The target is the head-tail adaptor protein from Vibrio.

Target sequence: MRAGRLRHRVELYDIVEAQDKYGAPTNSRVKVGQFQADVEHEKEVVDGTLLRRNVESVVFFCRYNRQIKGRRDTMYIVFEGEEYEIQSAIDPDFMKRTMIITAKKVKVGR

Starting antibody Fv, numbered sequentially along each chain: VH: QITLKESGPTLVKPTQTLTLTCTFSGFSLSDDDVIVSWIRQPPGKALEWLASIVENDNKVYNPSLKSRLTVTKDTSKNQVVLTMTNMDPVDTATYYCARHEEATLAYWGQGTLVTVSS VL: DIQMTQSPSSLSTSVGDRVTITCRASQDISDWLAWYQQKPGKAPKLLIYDATSLQSGVASRFSGSGSGTDFTFTISSLQPEDVATYFCQQYDSNSLTFGQGTKLEIK

Structure prediction before any mutation:
């Protein structure tokens, strides 16, 4: 257990279908939750290539969260102003204490 | 209303195998995220956790007793079964089943006293 | 295994008094600690989880504090129905362990 660690505030968003004032379909971004997490960046190394990929993967360590466990495919994370697509969210020991969330940044920082 | 009830023998002879059944009401064991534990309490002593059956039918056992314990789930009967081999008088205790609420033991059965004696 | 040590092992006090029970873990367990009440002949009842959070339906005179290795359970004003044995329990590891209990009596 990662006891006593300083936790970061992390937000959970969803994309829902809506209509603009003209009746045309639009997507609305809605905050559906938040949680505290310990955050680590993953490093990605591409061997044997001259191509440089600017991909940032982040791992969130948090308390078990039923909303994330049962998440919709349209849900994503916002952390420090950046959007992250959730790649996996697991309860590593099945005891419903903790969750490990692997996520990839949607946009490369500019 | 969630309720749990332990059932099984109240007297067991040394070396025999104990089989206890926990029967659930108010929810179904076919729910994905139900965790059930077995805990015992010798008279006048501390509670001791024995085993848990967790998500995806995975099982976790107390390491000091693992060679003697088996826990199984029967969803058609809404039951969890504990088997403990080679019983000894020191195993005399009240045996409880409990359902977790997330990580904590929120729902307990009333317990059943098992005496191990010649 | 994580050893949980409670103090005192028994306690006798008067109705209306403040009761304090402590629990020490053999290693840092963050706030993964619960407190239970067990009346004679009955199953334990969960009172406090995550060290400080009050379980639904539990009287507000019960409280918990602490983190890491040292934890405190408090009854702000003892009532006659609070006669029971109280246990702490850690769930930081998959091998759940309980304190030995504190028997609380009135008088």
């Amino acid at each position: 257990m990662r006891a006593g660690r300083l936790r970061h505030r992390v937000e959970l968003y969803d994309i829902v279908e809506a209509q603009d004032k003209y009746g045309a379909p639009t997507n609305s971004r809605v905050k559906v939750g938040q949680f505290q997490a310990d955050v680590e960046h993953e490093k990605e190394v591409v061997d044997g290539t001259l191509l440089r990929r600017n991909v940032e993967s982040v791992v969130f360590f948090c308390r078990y969260n039923r909303q994330i466990k049962g998440r919709r495919d349209t849900m994503y994370i916002v952390f420090e102003g950046e959007e992250y697509e959730i790649q996996s969210a697991i309860d590593p020991d099945f005891m419903k204490r903790t969750m490990i969330i692997t996520a990839k940044k949607v946009k490369v920082g500019r | 209303q969630i309720t749990l009830k332990e059932s099984g023998p109240t007297l067991v002879k040394p070396t025999q195998t104990l089989t206890l059944t926990c029967t659930f009401s108010g929810f179904s064991l076919s729910d994905d995220d139900v965790i059930v534990s077995w805990i015992r309490q010798p008279p006048g002593k501390a509670l001791e956790w024995l085993a848990s059956i967790v998500e995806n039918d995975n099982k976790v056992y107390n390491p000091s007793l693992k060679s003697r314990l088996t826990v199984t789930k029967d969803t058609s009967k809404n039951q969890v079964v504990l088997t403990m081999t080679n019983m000894d008088p020191v195993d005399t205790a009240t045996y409880y089943c409990a359902r977790h609420e997330e990580a904590t033991l929120a729902y307990w059965g009333q317990g059943t006293l098992v005496t191990v004696s010649s | 295994d994580i050893q949980m040590t409670q103090s005192p092992s028994s306690l006798s006090t008067s109705v209306g008094d403040r009761v304090t029970i402590t629990c020490r873990a053999s290693q840092d367990i963050s706030d993964w600690l619960a407190w239970y009440q067990q009346k004679p002949g009955k199953a334990p009842k969960l009172l406090i989880y995550d060290a400080t959070s009050l379980q639904s339906g539990v009287a507000s005179r019960f409280s918990g504090s602490g983190s890491g290795t040292d934890f405190t359970f408090t009854i702000s004003s003892l009532q006659p129905e609070d006669v029971a044995t109280y246990f702490c329990q850690q769930y930081d590891s998959n091998s759940l362990t309980f304190g030995q209990g504190t028997k609380l009596e009135i008088k």

Every structure and binding effect here is predicted by computation, not measured in a laboratory.

## Variant 1: Two tryptophans

We begin with heavy-chain V34W and N58W, and predicted affinity increases over the starting design. In CDR-H2, Trp58 rests against target Phe94 as the asparagine did, but offers it a broader, aromatic surface. Position 34, in CDR-H1, only grazes target Lys96 before and after.

Nearby, heavy-chain Glu55 moves its salt bridge from target Lys69 to Lys96 and escapes the like charge of target Asp91. Heavy-chain Asp33 trades a backbone hydrogen bond to target Lys96 for a hydrogen bond to target Tyr64. Aromatic packing is a plausible cause, though we cannot credit either swap alone. Both enter the template, our running best, on which each variant is built.

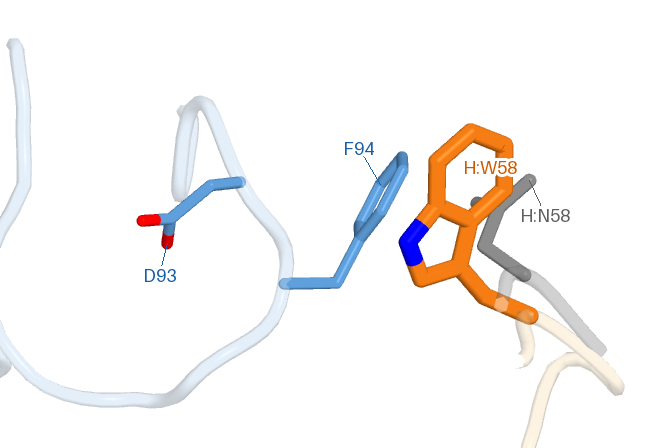
Heavy-chain N58W beside target Asp93 and Phe94, with the old side chain gray, the new one orange and target residues blue. Only one of the repeated predictions is pictured each time, with dashes for its possible hydrogen bonds; the text follows the consensus of the predictions, so the two can differ.

## Variant 2: Bulk and an acid

With heavy-chain N56W and A103D, predicted affinity decreases sharply. In the template, Asn56 brushes target Phe94, and Ala103 in CDR-H3 lies against target Arg97. An aspartate might seem a natural partner for arginine, but burying a charge where a methyl group fits can be costly. The variant has no reliable bound structure, so either swap could be responsible. We keep neither.

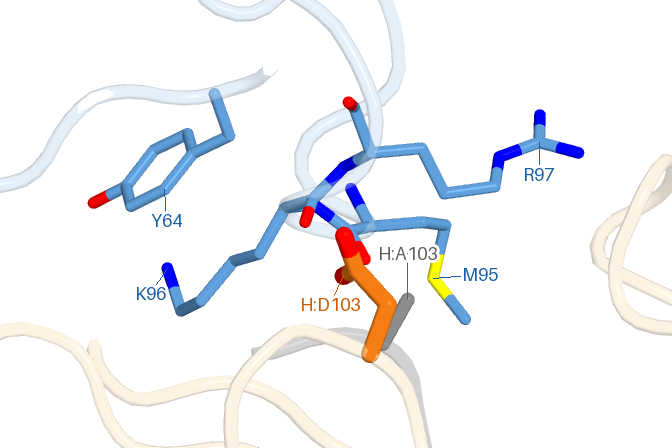
Heavy-chain A103D, laid onto the template's pose, with target Tyr64, Met95, Lys96 and Arg97.

## Variant 3: An isomer in CDR-H3

Heavy-chain L105I is superior to the template by the score. Neither leucine nor isoleucine makes lasting contact with the target, so the effect is presumably indirect. Heavy-chain Ala103 gains a backbone-to-backbone hydrogen bond with target Lys96, while light-chain Tyr91 loses its packing against target Arg97. Isoleucine branches closer to the backbone and may adjust the loop's shape. Ile105 joins the template.

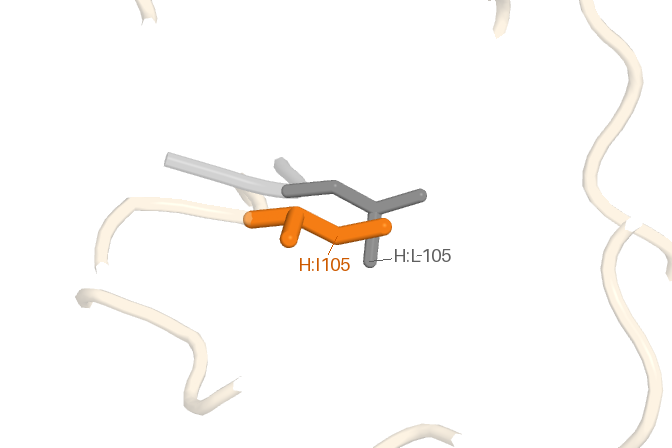
Heavy-chain L105I, with no target residue near enough to draw.

## Variant 4: A charge on each chain

Next come heavy-chain N56K and light-chain S30D, a pair far inferior by the score. The template's Asn56 sits at the edge of target Phe94, and its Ser30, in CDR-L1, hydrogen-bonds to the backbone of target Ala3. Lysine would put a charge beside a nonpolar ring, and aspartate cannot donate a hydrogen bond as serine can. These remain guesses, since the variant cannot be placed with confidence. The template stays.

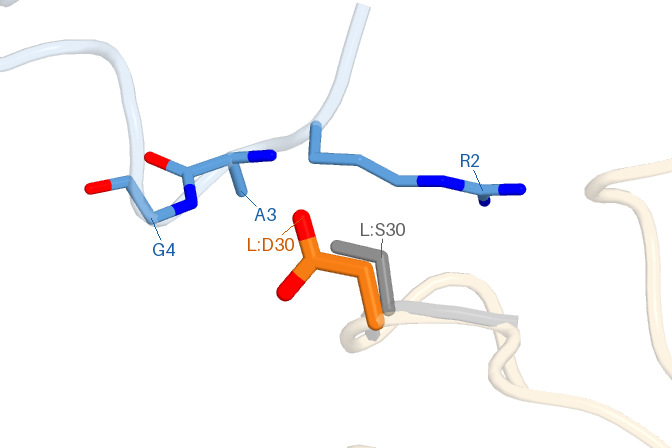
Light-chain S30D, overlaid on the template's pose, with target Arg2, Ala3 and Gly4.

## Variant 5: Larger residues in CDR-H2

Combining heavy-chain V54L with N56W decreases predicted affinity greatly. In the template, Val54 presses against target Phe94, which Asn56 only skims. Enlarging both could crowd that ring, although there is no trustworthy structure to show a clash. Both swaps are dropped.

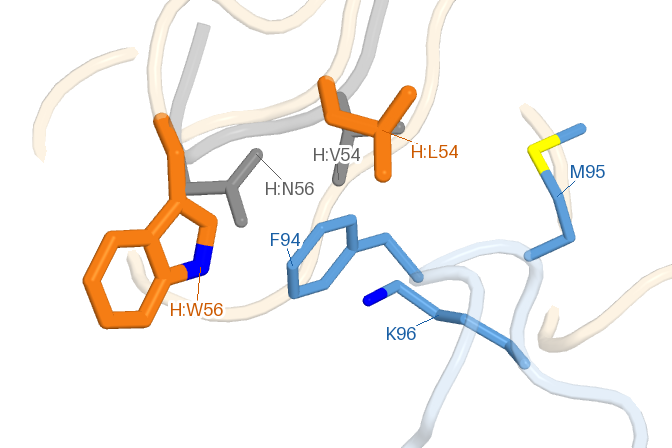
Heavy-chain N56W and V54L, placed on the template's pose, with target Phe94, Met95 and Lys96.

## Variant 6: Position 56 alone

Heavy-chain N56V, by itself, is far inferior by the score. No dependable binding pose emerges, and the asparagine's faint contact with target Phe94 does not explain so large a loss.

Variants carrying tryptophan, lysine or valine here all fare badly, and valine does so without adding much bulk. Asparagine readily adopts turn conformations that most residues find strained, so it may be holding CDR-H2 in shape. We keep Asn56.

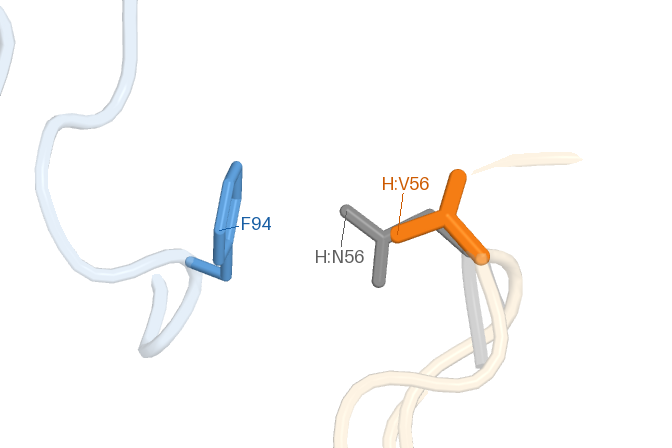
Heavy-chain N56V, laid onto the template's pose, beside target Phe94.

## Variant 7: A ring in CDR-H3

Heavy-chain E102Y leaves predicted affinity essentially unchanged. The glutamate lies against target Tyr64, and the tyrosine keeps that contact while also reaching target Arg66. Light-chain Ser30 picks up contact with target Arg2, but the backbone hydrogen bond between heavy-chain Ala103 and target Lys96 disappears. The gains and the loss may simply cancel, and the template retains Glu102.

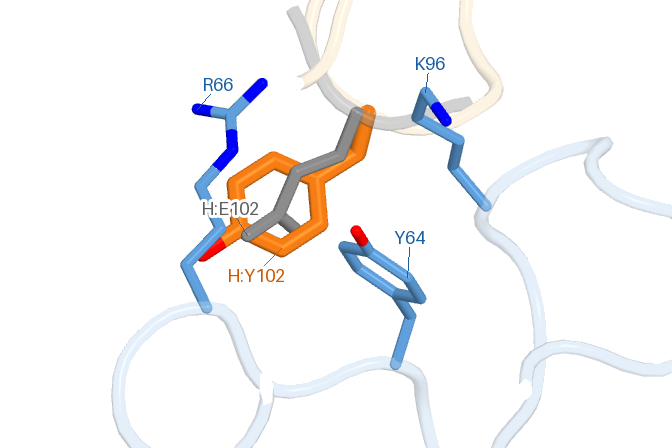
Heavy-chain E102Y with target Tyr64, Arg66 and Lys96.

## Variant 8: Serine and leucine

When heavy-chain D33S accompanies V54L, predicted affinity decreases steeply. The template's Asp33, in CDR-H1, forms salt bridges with target Arg66 and Lys96 and a hydrogen bond with target Tyr64. A neutral serine cannot replace those charge pairs. Leucine at 54 may also crowd target Phe94, and without a credible bound structure or either swap alone, we cannot divide the blame. Neither goes forward.

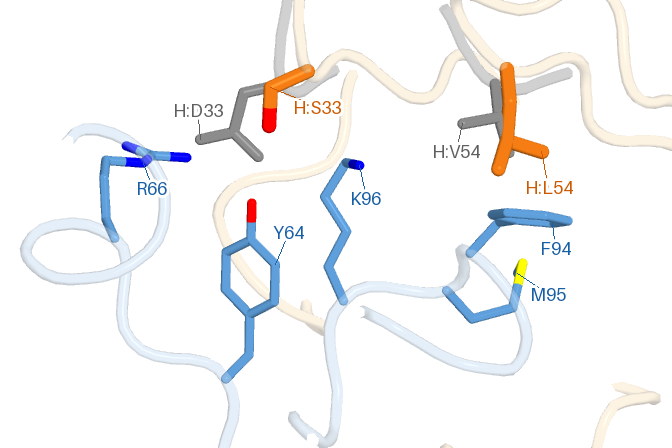
Heavy-chain D33S and V54L, overlaid on the template's pose, with target Tyr64, Arg66, Phe94, Met95 and Lys96.

## Variant 9: One carbon in CDR-H1

Heavy-chain I35V is inferior by the score. Valine still touches target Met95 and Lys96, as isoleucine does, but heavy-chain Asp33 loses its salt bridge to that lysine. New light-chain contacts with target Arg2, Arg97 and Thr98 evidently do not compensate. The longer isoleucine probably fills the space beside the methionine more completely, and it stays in the template.

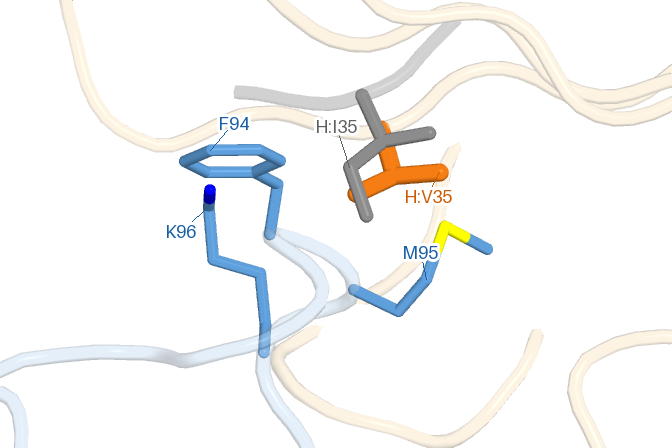
Heavy-chain I35V with target Phe94, Met95 and Lys96.

## Variant 10: Aromatics to alanine

Heavy-chain W34A with light-chain Y91A brings a large decrease in predicted affinity. In the template, Trp34 hardly reaches target Lys96, and Tyr91, in CDR-L3, hydrogen-bonds to target Arg97 through its backbone, as alanine could in principle. The contacts therefore explain little, and the variant's pose is uncertain. Perhaps one or both large side chains support the antibody's own loops. The template is unchanged.

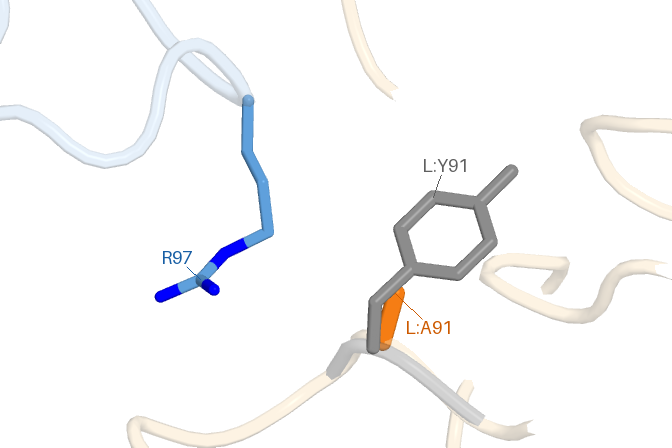
Light-chain Y91A, placed on the template's pose, beside target Arg97.

## Variant 11: Arginine and alanine

Now we take heavy-chain W34R with light-chain D92A, and predicted affinity increases. Where tryptophan grazed target Lys96, Arg34 lies along target Arg66. Their charges are alike, but arginines can stack, especially with acids nearby. Light-chain position 92 makes only marginal contact with target Arg97 either way.

Heavy-chain Asp33 and Glu55 both gain salt bridges to target Lys69. Asp33 also recovers its backbone hydrogen bond to target Lys96, while giving up its packing there and its contacts with target Tyr64. This rearranged network may explain the gain, though neither swap is tested alone. Both enter the template.

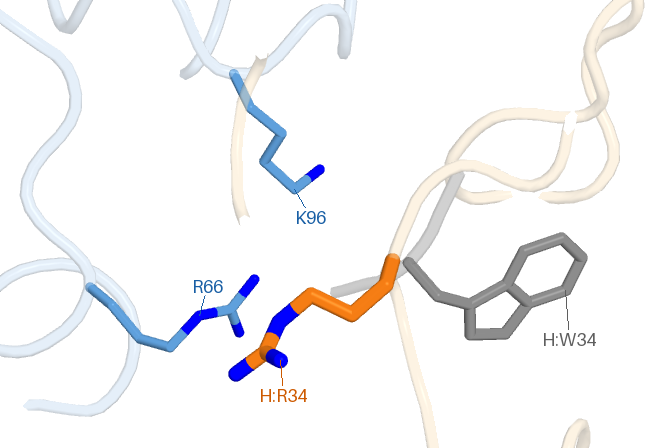
Heavy-chain W34R with target Arg66 and Lys96.

## Variant 12: Moving a light-chain acid

The pair light-chain D31Q and A92E is inferior to the new template by the score. Asp31, in CDR-L1, forms a salt bridge with target Arg63, whereas neutral Gln31 settles against target Ala3. Light-chain Trp32 also loses contact with target Arg63.

Glu92 gains a backbone hydrogen bond to target Arg97, but light-chain Ser93 loses its own. The missing salt bridge seems the likeliest cost, despite some new packing elsewhere. We discard both swaps.

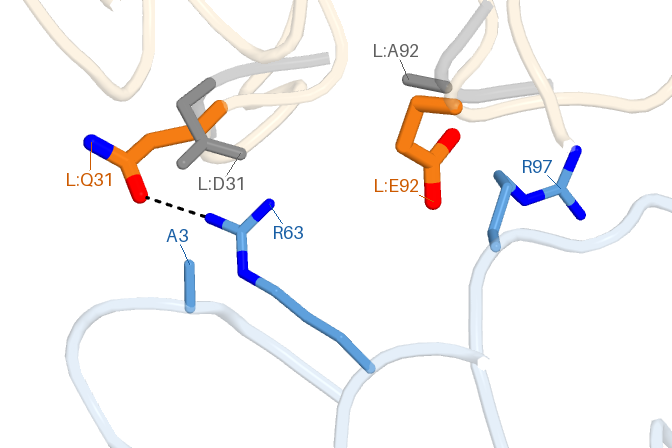
Light-chain D31Q and A92E with target Ala3, Arg63 and Arg97.

## Variant 13: A ring in CDR-L1

With light-chain D28F, predicted affinity decreases sharply. Asp28 has no persistent target contact, and the variant cannot be positioned reliably, so the contacts offer no explanation. The aspartate may help shape CDR-L1, or provide longer-range attraction to this basic surface. It remains in the template.

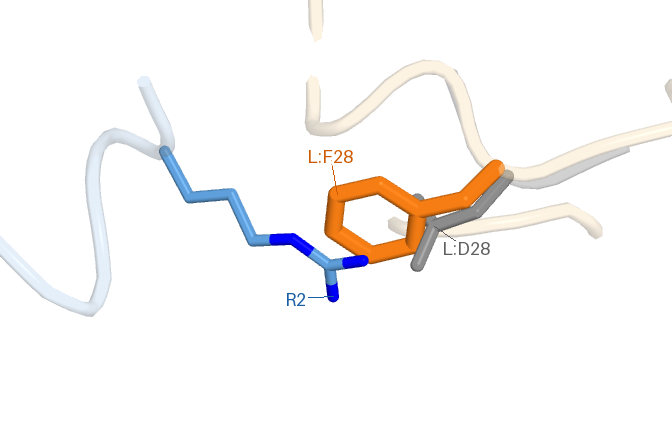
Light-chain D28F, laid onto the template's pose, with target Arg2.

## Variant 14: Both CDR3 loops

Heavy-chain E102H together with light-chain Y91E is far inferior by the score. In the current template, Glu102 touches target Tyr64 and forms a salt bridge with target Arg66, which a mostly neutral histidine would probably lose. Tyr91 bonds to target Arg97 through its backbone, so an acidic side chain there need not help, and losing the ring may unsettle the loop. No convincing pose is available to decide between these ideas, and we keep neither swap.

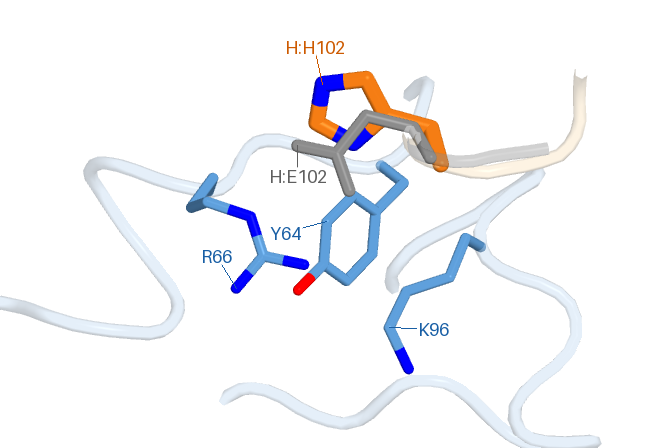
Heavy-chain E102H, overlaid on the template's pose, with target Tyr64, Arg66 and Lys96.

## Variant 15: Aspartate and leucine

Heavy-chain V54D and I105L together decrease predicted affinity greatly. The template's Val54 gives target Phe94 a nonpolar partner, a role that suits aspartate poorly. The second swap, at a position without lasting target contact, reverses the favorable change of variant 3. Both may contribute, though the bound arrangement is too uncertain to read. The template stands.

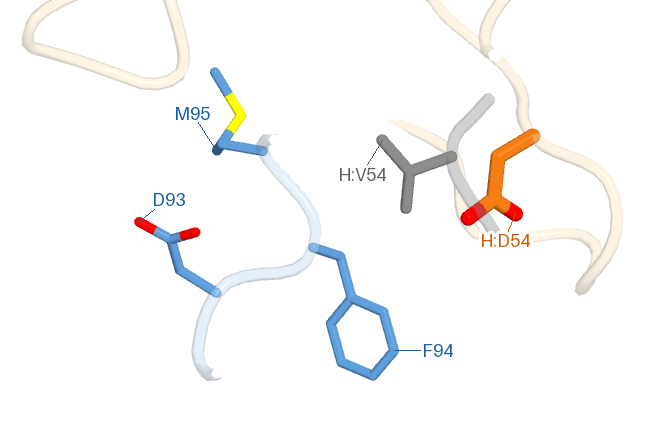
Heavy-chain V54D with target Asp93, Phe94 and Met95.

## What the predictions favor

The best design overall is variant 11, far superior to the start by the score, with a predicted interface of moderate confidence. It carries heavy-chain V34R, N58W and L105I, plus light-chain D92A.

Final sequence: VH: QITLKESGPTLVKPTQTLTLTCTFSGFSLSDDDRIVSWIRQPPGKALEWLASIVENDWKVYNPSLKSRLTVTKDTSKNQVVLTMTNMDPVDTATYYCARHEEATIAYWGQGTLVTVSS VL: DIQMTQSPSSLSTSVGDRVTITCRASQDISDWLAWYQQKPGKAPKLLIYDATSLQSGVASRFSGSGSGTDFTFTISSLQPEDVATYFCQQYASNSLTFGQGTKLEIK

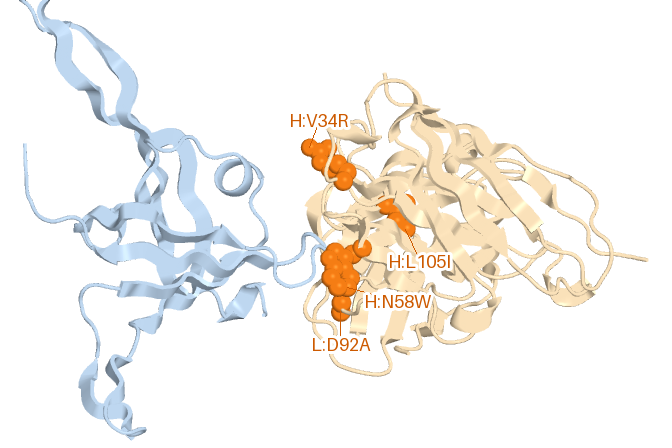
The whole final complex, with the target pale blue, the binder pale orange and side chains that differ from the start as orange spheres.

The predictions favor acids facing the target's basic residues. Heavy-chain Asp33, Glu55 and Glu102 engage the cluster of target Arg66, Lys69 and Lys96, while light-chain Asp31 and Asp50 pair with target Arg63.

They also favor well-fitted nonpolar side chains: heavy-chain Val54 and Trp58 against target Phe94, and heavy-chain Ile35 against target Met95. Target Arg97 is held by the small heavy-chain Ala103, the aromatic light-chain Trp32, and hydrogen bonds from light-chain Tyr91, Ser93 and Asn94.

Heavy-chain Asn56 and Ile105 and light-chain Asp28 are preferred despite little or no target contact. The predictions argue against replacing these or shortening heavy-chain Ile35. Less certainly, because the evidence comes from paired swaps, they discourage neutralizing the salt-bridging acids, removing the ring of light-chain Tyr91, or putting extra bulk or charge at heavy-chain position 54.